# Nanobody design against a molybdopterin synthase sulfur carrier subunit

The target is the sulfur carrier subunit of molybdopterin synthase from an Actinomycetes bacterium. The site is a largely helical surface bordered by loops.

Target sequence: MQQVQVHLFAGARATSSDVIEVSPGTLTSVLEQCIAKYPSLSQAIPQCAYLVNGLTCGDMEQEISAGSRVDVLPRFAGGA

Starting nanobody: EVQLVESGGGLVQPGGSLRLSCAASDYISRFFLIGWYRQAPGKGREFVAAILKRGTLVYADSVKGRFTISRDNSKNTVYLQMNSLRAEDTAVYYCAAFKPSSPGSSYWGQGTQVTVSS

The predicted pose of the binder on its target:
Amino acid sequence: MQQVQVHLFAGARATSSDVIEVSPGTLTSVLEQCIAKYPSLSQAIPQCAYLVNGLTCGDMEQEISAGSRVDVLPRFAGGA
Amino acid sequence: EVQLVESGGGLVQPGGSLRLSCAASDYISRFFLIGWYRQAPGKGREFVAAILKRGTLVYADSVKGRFTISRDNSKNTVYLQMNSLRAEDTAVYYCAAFKPSSPGSSYWGQGTQVTVSS
Repeated sequence: MQQVQVHLFAGARATSSDVIEVSPGTLTSVLEQCIAKYPSLSQAIPQCAYLVNGLTCGDMEQEISAGSRVDVLPRFAGGA
Repeated sequence: EVQLVESGGGLVQPGGSLRLSCAASDYISRFFLIGWYRQAPGKGREFVAAILKRGTLVYADSVKGRFTISRDNSKNTVYLQMNSLRAEDTAVYYCAAFKPSSPGSSYWGQGTQVTVSS
């Protein structure tokens, strides 16, 4: 009932579903639950940008409440 | 800048064992994910095993039960114990780590060759 919906862009989810439901927790915990369910995401997810309820989130310790939406989006080229 | 250095690769017979090491130049507890990927000739890079920041261990189905990932925080080193090796495990094994900053950062080692031949 009290789940977080994680929405993946097509390239991140090439081998799994579009939406992953996980338990509330820090952004770190939310992303780890996705990787635990679909280990093939382990390379893609950490290199993405994250939106929490439509707002960019760079704070991996931010608590993500039940009923929230997390969007995992590709980053554009650049960065090392 | 994070540097990762793999070691422990080599030639082994089917059914044999090898232990890979990955020494990191930064505290391994700071990575969102640190683990092992491999690339066989003519194939894409695939996930093998990883340790997540909260300590969860994750394995590819193809290695579950045969490979064990572990870490020694005092030595900033991650290990991959590979047992019951098969020909299909032949690959270059890469250590990789990902920091969760925005933008996220990825770090890769040079790779170590593992060859399983009869």

Numbering is sequential along each chain, not by an antibody scheme. Initially, the binder's CDR1 sets F32 against a partly hydrophobic patch, CDR2 surrounds target E32, and CDR3 reaches target P46 and M60. Framework residues Y37, F47 and W108 together cover target P39, S42 and Q43. All structures and outcomes come from a prediction model's assessment of the interface, not from experiments.

## S to Y at position 102

In the starting design, S102 of CDR3 grazes target G58. With tyrosine, the modelled interface is essentially level. The ring skims target A49, T56, C57, G58 and R75, apparently too lightly to help, and binder K53 loses its packing on target T28. The starting design remains the current lead.

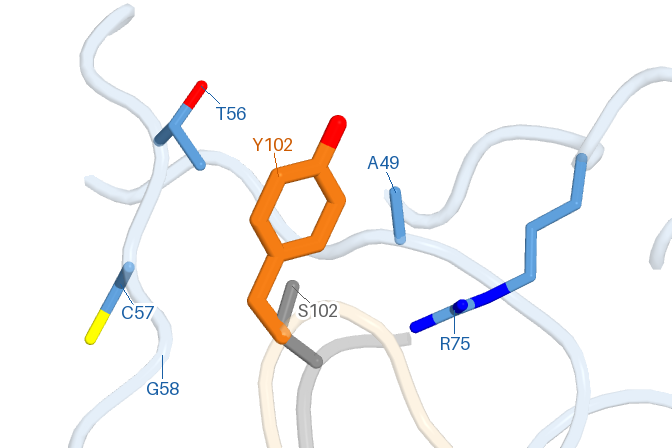
S to Y at position 102 near target A49, T56, C57, G58 and R75, with the old side chain gray, the new orange and the target's residues blue. Each close-up shows one of several predicted models, with close polar atoms joined by dashes; the description keeps to bonds found in a majority of the models.

## L to T at position 52, G to V at position 104

L52 of CDR2 rests on target E32 and I35, while G104 of CDR3 brushes target P46 and R75. The modelled interface deteriorates, and the pair is dropped. No reliable pose emerges; lost hydrophobic contact at 52 is one possible cause.

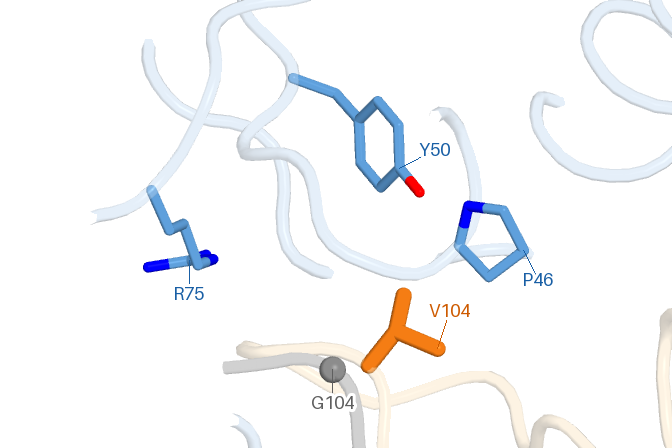
G to V at position 104, with target P46, Y50 and R75.

## P to A at position 100

P100 of CDR3 lies against target M60. This step improves the modelled interface and becomes the current lead. Alanine keeps that contact and adds target P46, perhaps because the loop settles more easily without proline's ring.

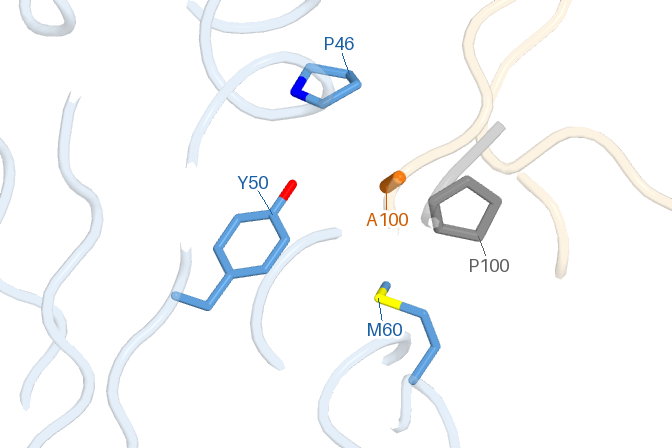
P to A at position 100, with target P46, Y50 and M60.

## L to G at position 52, F to W at position 98

L52 contacts target E32 and I35, and F98 of CDR3 covers target Q43 and P46. The variant is far inferior by the score and cannot be placed confidently. Glycine may leave a gap, or tryptophan may crowd the helix.

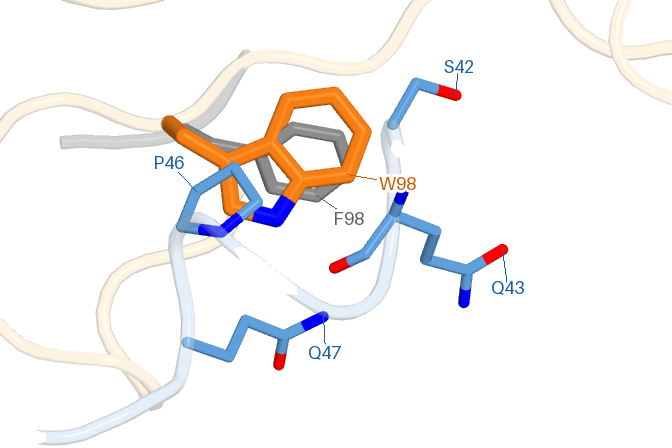
F to W at position 98, overlaid on the earlier pose near target Q43 and P46.

## T to I at position 56, S to T at position 106

Binder T56 and S106 lightly touch target E32 and Q47, respectively. The modelled interface deteriorates. I56 now presses on target E32, while T106 stays marginal. A hydrophobic group beside a carboxylate may be unfavorable, but neither change is isolated.

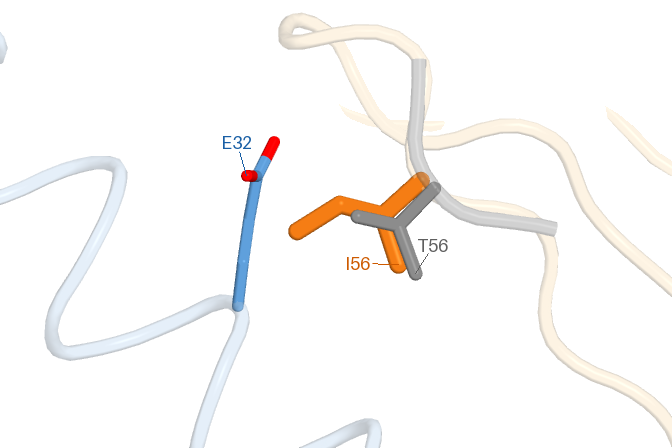
T to I at position 56, beside target E32.

## L to V at position 52, Y to H at position 59

L52 leans on target E32 and I35, whereas binder Y59 only grazes target P39. A large deterioration follows, with no dependable pose. Valine may be too short to replace leucine, though histidine could also contribute.

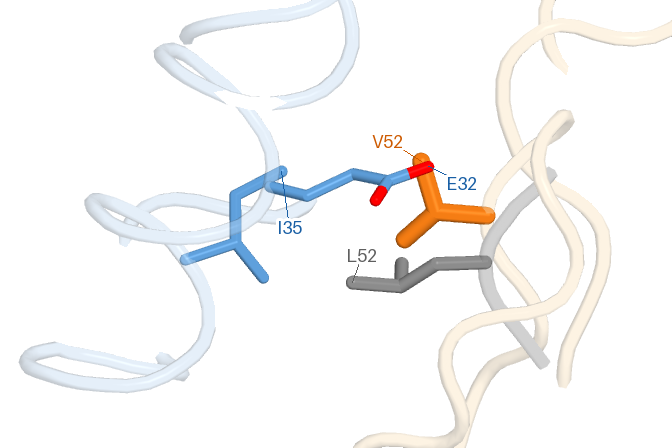
L to V at position 52, with target E32 and I35.

## F to Y at position 32

Binder F32 nestles among target T28, L31, E32, I35, P46 and M60. The modelled interface deteriorates sharply, and the pose becomes uncertain. Only a hydroxyl is added, suggesting that this patch has no room or hydrogen-bond partner for it.

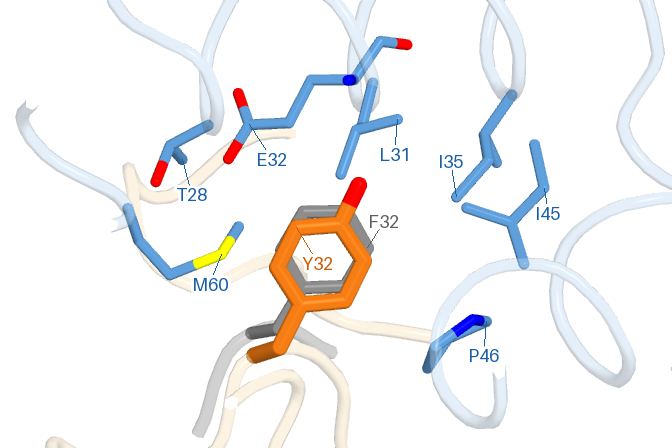
F to Y at position 32, among target L31, I35, P46 and M60.

## S to G at position 101, G to P at position 104

In CDR3, S101 skims target C48, and G104 skims target P46 and R75. The modelled interface improves greatly, and both changes join the current lead. G101 makes a backbone hydrogen bond to target R75, P104 rests on target Q47 and R75, and binder R54 gains a hydrogen bond to target S29. Glycine may permit a turn that proline steadies, but their contributions cannot be separated.

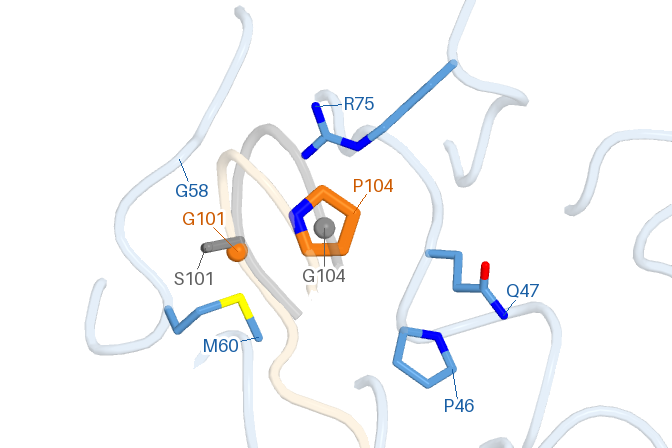
S to G at position 101 and G to P at position 104, near target Q47 and R75.

## L to Y at position 52, Y to I at position 59

L52 meets target E32 and I35, with Y59 at the fringe of target P39. By the score, the result is far inferior to the current lead. Tyrosine may be too bulky at 52, although there is no trustworthy pose to show it.

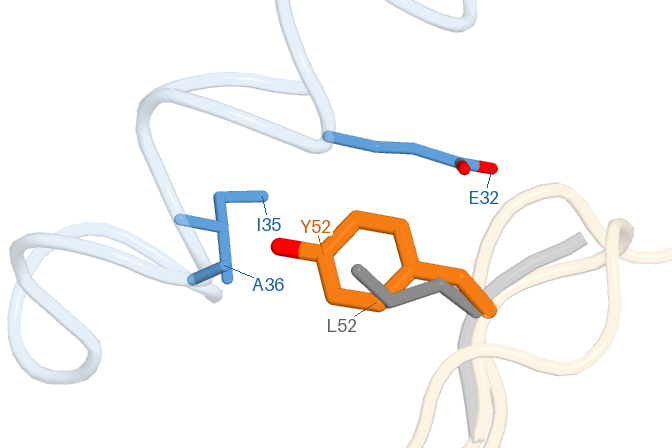
L to Y at position 52, overlaid on the earlier pose near target E32, I35 and A36.

## L to T at position 57

L57 of CDR2 has no consistent target contact. The modelled interface deteriorates. Threonine makes none either, while binder V58 and F98 gain contact with target A36 and Q47, respectively. The contacts do not explain the result.

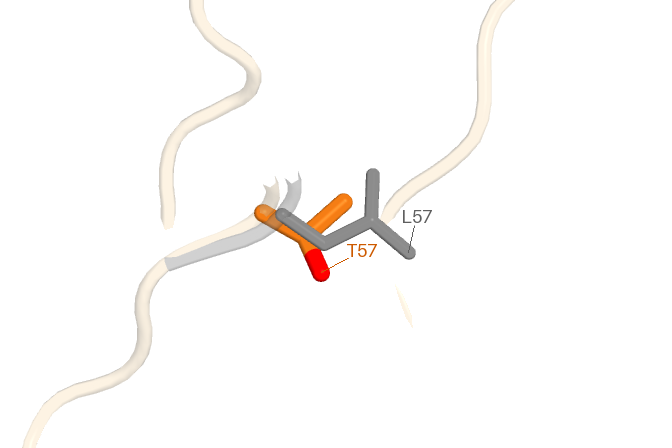
L to T at position 57, with no target residue close enough to draw.

## L to S at position 52, F to M at position 98

L52 sits against target E32 and I35, and F98 against target Q43 and P46. This pair proves far inferior by the score and yields no reliable placement. Both changes shrink nonpolar side chains, plausibly loosening the packing.

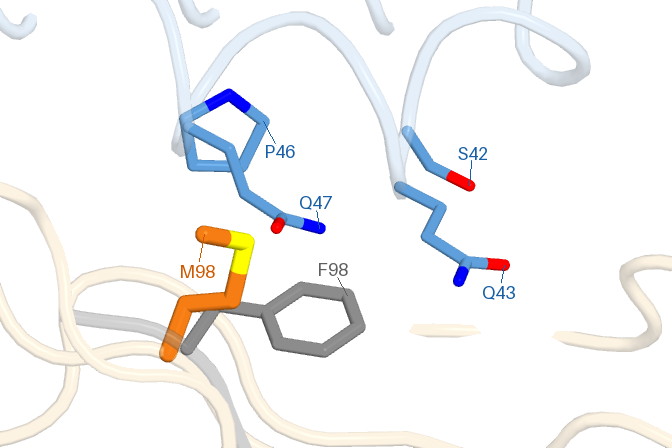
F to M at position 98, overlaid on the earlier pose near target Q43 and P46.

## R to S at position 54, P to D at position 103, S to R at position 105

R54 lies against target S29 and E32, with a hydrogen bond to the first and a backbone hydrogen bond to the second. Binder P103 and S105 lack stable contacts. The modelled interface improves, and all three changes enter the current lead.

S54 keeps the backbone bond and adds another hydrogen bond to target E32. D103 stays free, and R105 brushes target Q47, on which binder P104 no longer rests. Binder S102 gains a backbone-to-backbone hydrogen bond with target G58. The new bonds may explain the gain, but no single change can be credited.

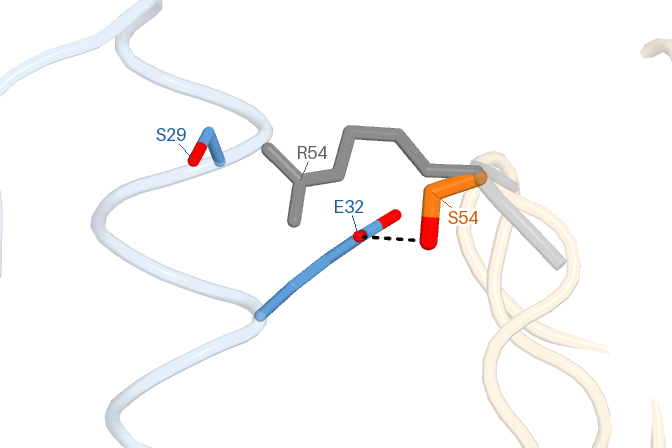
R to S at position 54, with target S29 and E32.

## Y to T at position 59, K to R at position 99, A to Y at position 100

Y59 and K99 graze target P39 and P46, respectively, while A100 fits against target P46 and M60. The modelled interface deteriorates severely. T59 loses contact and R99 stays peripheral. Y100 adds packing with target T28 and L31 and a hydrogen bond to the former. However, binder F32, V58 and S102 lose their respective contacts with target M60, I35 and G58, suggesting that the large ring displaces its neighbors.

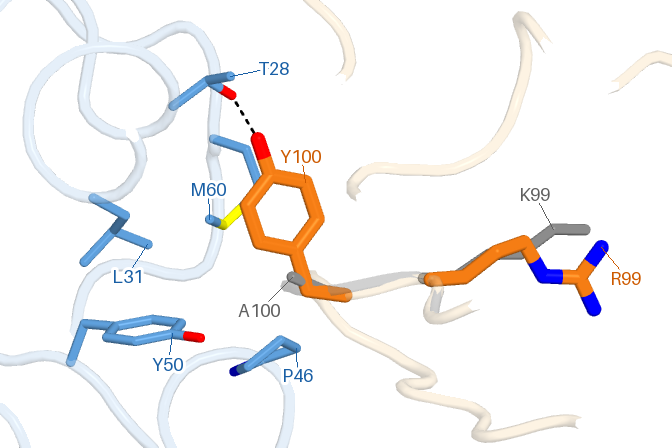
A to Y at position 100 and K to R at position 99, near target T28, P46 and M60.

## F to M at position 32, G to L at position 101, P to W at position 104

F32 fills its patch, G101 bonds to target R75, and P104 rests on that arginine. The combination is far inferior by the score. M32 retains only target L31 and P46. L101 trades the hydrogen bond for packing on target Y50, G58 and M60, while W104 stays on the arginine. The new contacts seem not to offset the losses, which include binder S102's backbone bond.

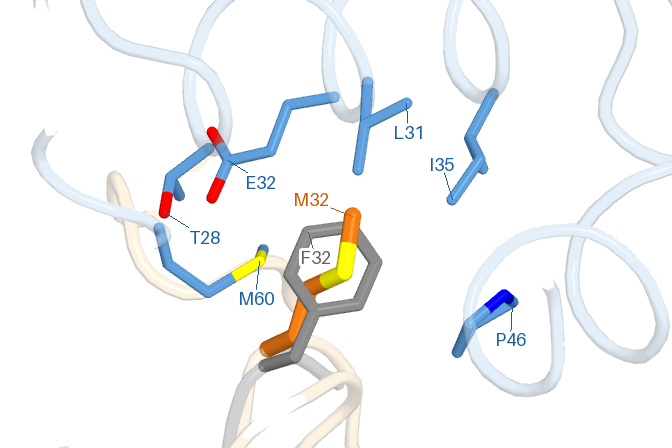
F to M at position 32, among target L31, I35, P46 and M60.

## F to Y at position 32, L to V at position 33, G to S at position 101

F32 occupies the patch around target L31, L33 contacts target S42, and G101 bonds to target R75. The modelled interface deteriorates steeply, leaving no credible pose. Tyrosine at 32 did this alone and may suffice here.

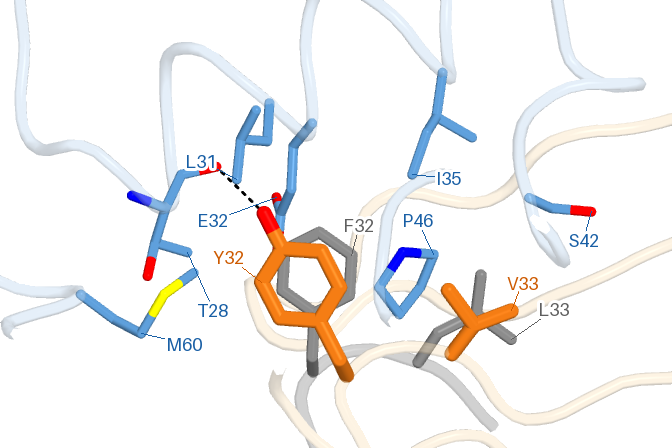
F to Y at position 32 and L to V at position 33, near target L31, I35 and S42.

## F to Y at position 32, L to S at position 33, A to D at position 100

F32 and A100 share target P46 and M60, while L33 meets target S42. The variant is far inferior by the score, and its placement is unresolved. Beyond tyrosine's likely cost, aspartate would bring charge to a nonpolar surface.

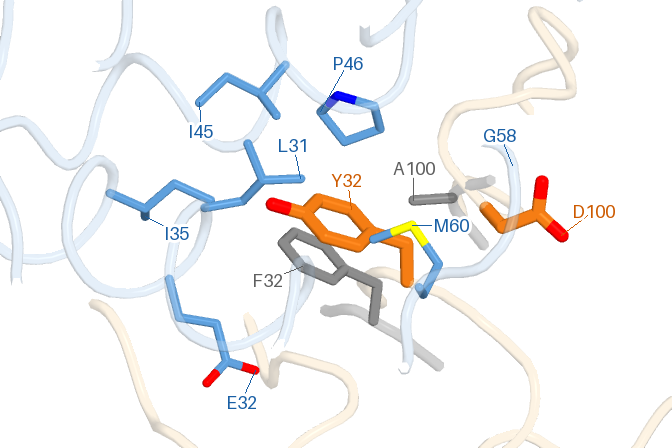
F to Y at position 32 and A to D at position 100, near target P46 and M60.

## L to K at position 52, K to F at position 53, F to L at position 98

L52 rests on target E32, to which K53 makes a backbone hydrogen bond while touching target T28. F98 covers target Q43 and P46. The modelled interface deteriorates greatly. Without a dependable pose, disrupted packing in either loop is only a possible explanation.

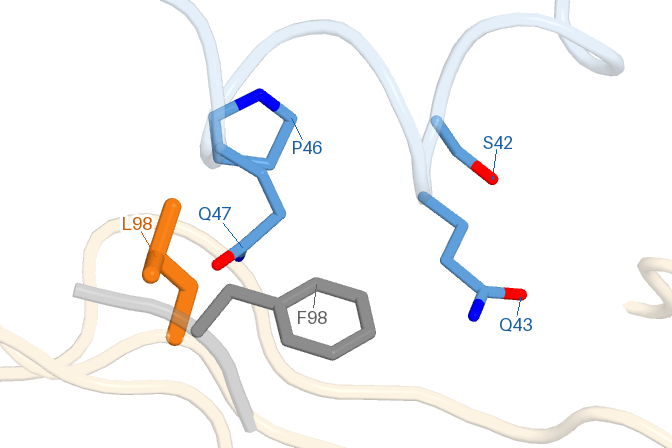
F to L at position 98, overlaid on the earlier pose near target Q43 and P46.

## F to L at position 32, L to R at position 33, S to I at position 54

F32 spans its patch, L33 touches target S42, and S54 bonds twice to target E32. This step is far inferior by the score, with no settled pose. Losing the aromatic ring or the serine hydroxyl could matter, as could arginine's bulk.

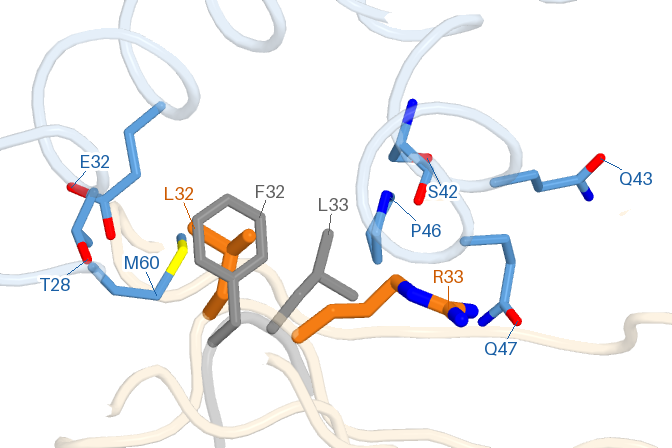
F to L at position 32 and L to R at position 33, near target S42, P46 and M60.

## F to A at position 32, T to V at position 56, S to A at position 102

F32 bridges target I35 and M60 within its patch, T56 brushes target E32, and S102 bonds to the backbone of target G58. The modelled interface deteriorates heavily, and no pose is convincing. Alanine at 32 probably leaves the patch unfilled, though the changes are not separated.

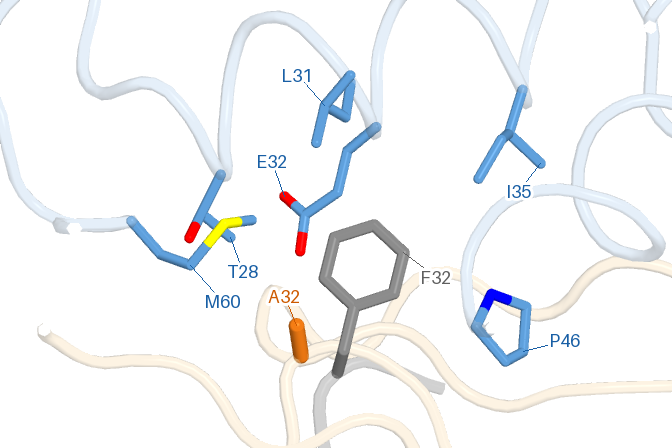
F to A at position 32, among target L31, I35, P46 and M60.

## The final design and what the predictions favor

The best design comes from step 12 and is far superior to the start by the score. It carries S54, A100, G101, D103, P104 and R105.

Final sequence: EVQLVESGGGLVQPGGSLRLSCAASDYISRFFLIGWYRQAPGKGREFVAAILKSGTLVYADSVKGRFTISRDNSKNTVYLQMNSLRAEDTAVYYCAAFKAGSDPRSYWGQGTQVTVSS

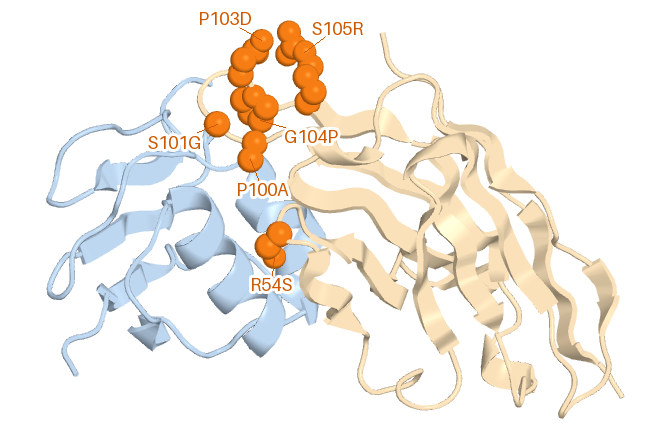
The final complex, with the target pale blue, the binder pale orange and side chains that differ from the start as orange spheres.

The predictions favor phenylalanine at binder position 32, against target L31, I35, P46 and M60, with a small alanine at 100 beside it. They also favor keeping binder L52 and F98, although neither is ever changed alone. The aromatic framework contacts persist but are untested.

Around this core, the preferred design offers hydrogen bonds to target E32 from K53 and S54, and to target Q47 from S106. Its CDR3, with glycine at 101 and proline at 104, makes backbone bonds to target R75 and G58. The predictions disfavor tyrosine at 32, threonine at 57, and combinations that shrink 32, replace L52 or put bulk or charge at 100. Extra contacts alone do not ensure better predicted binding.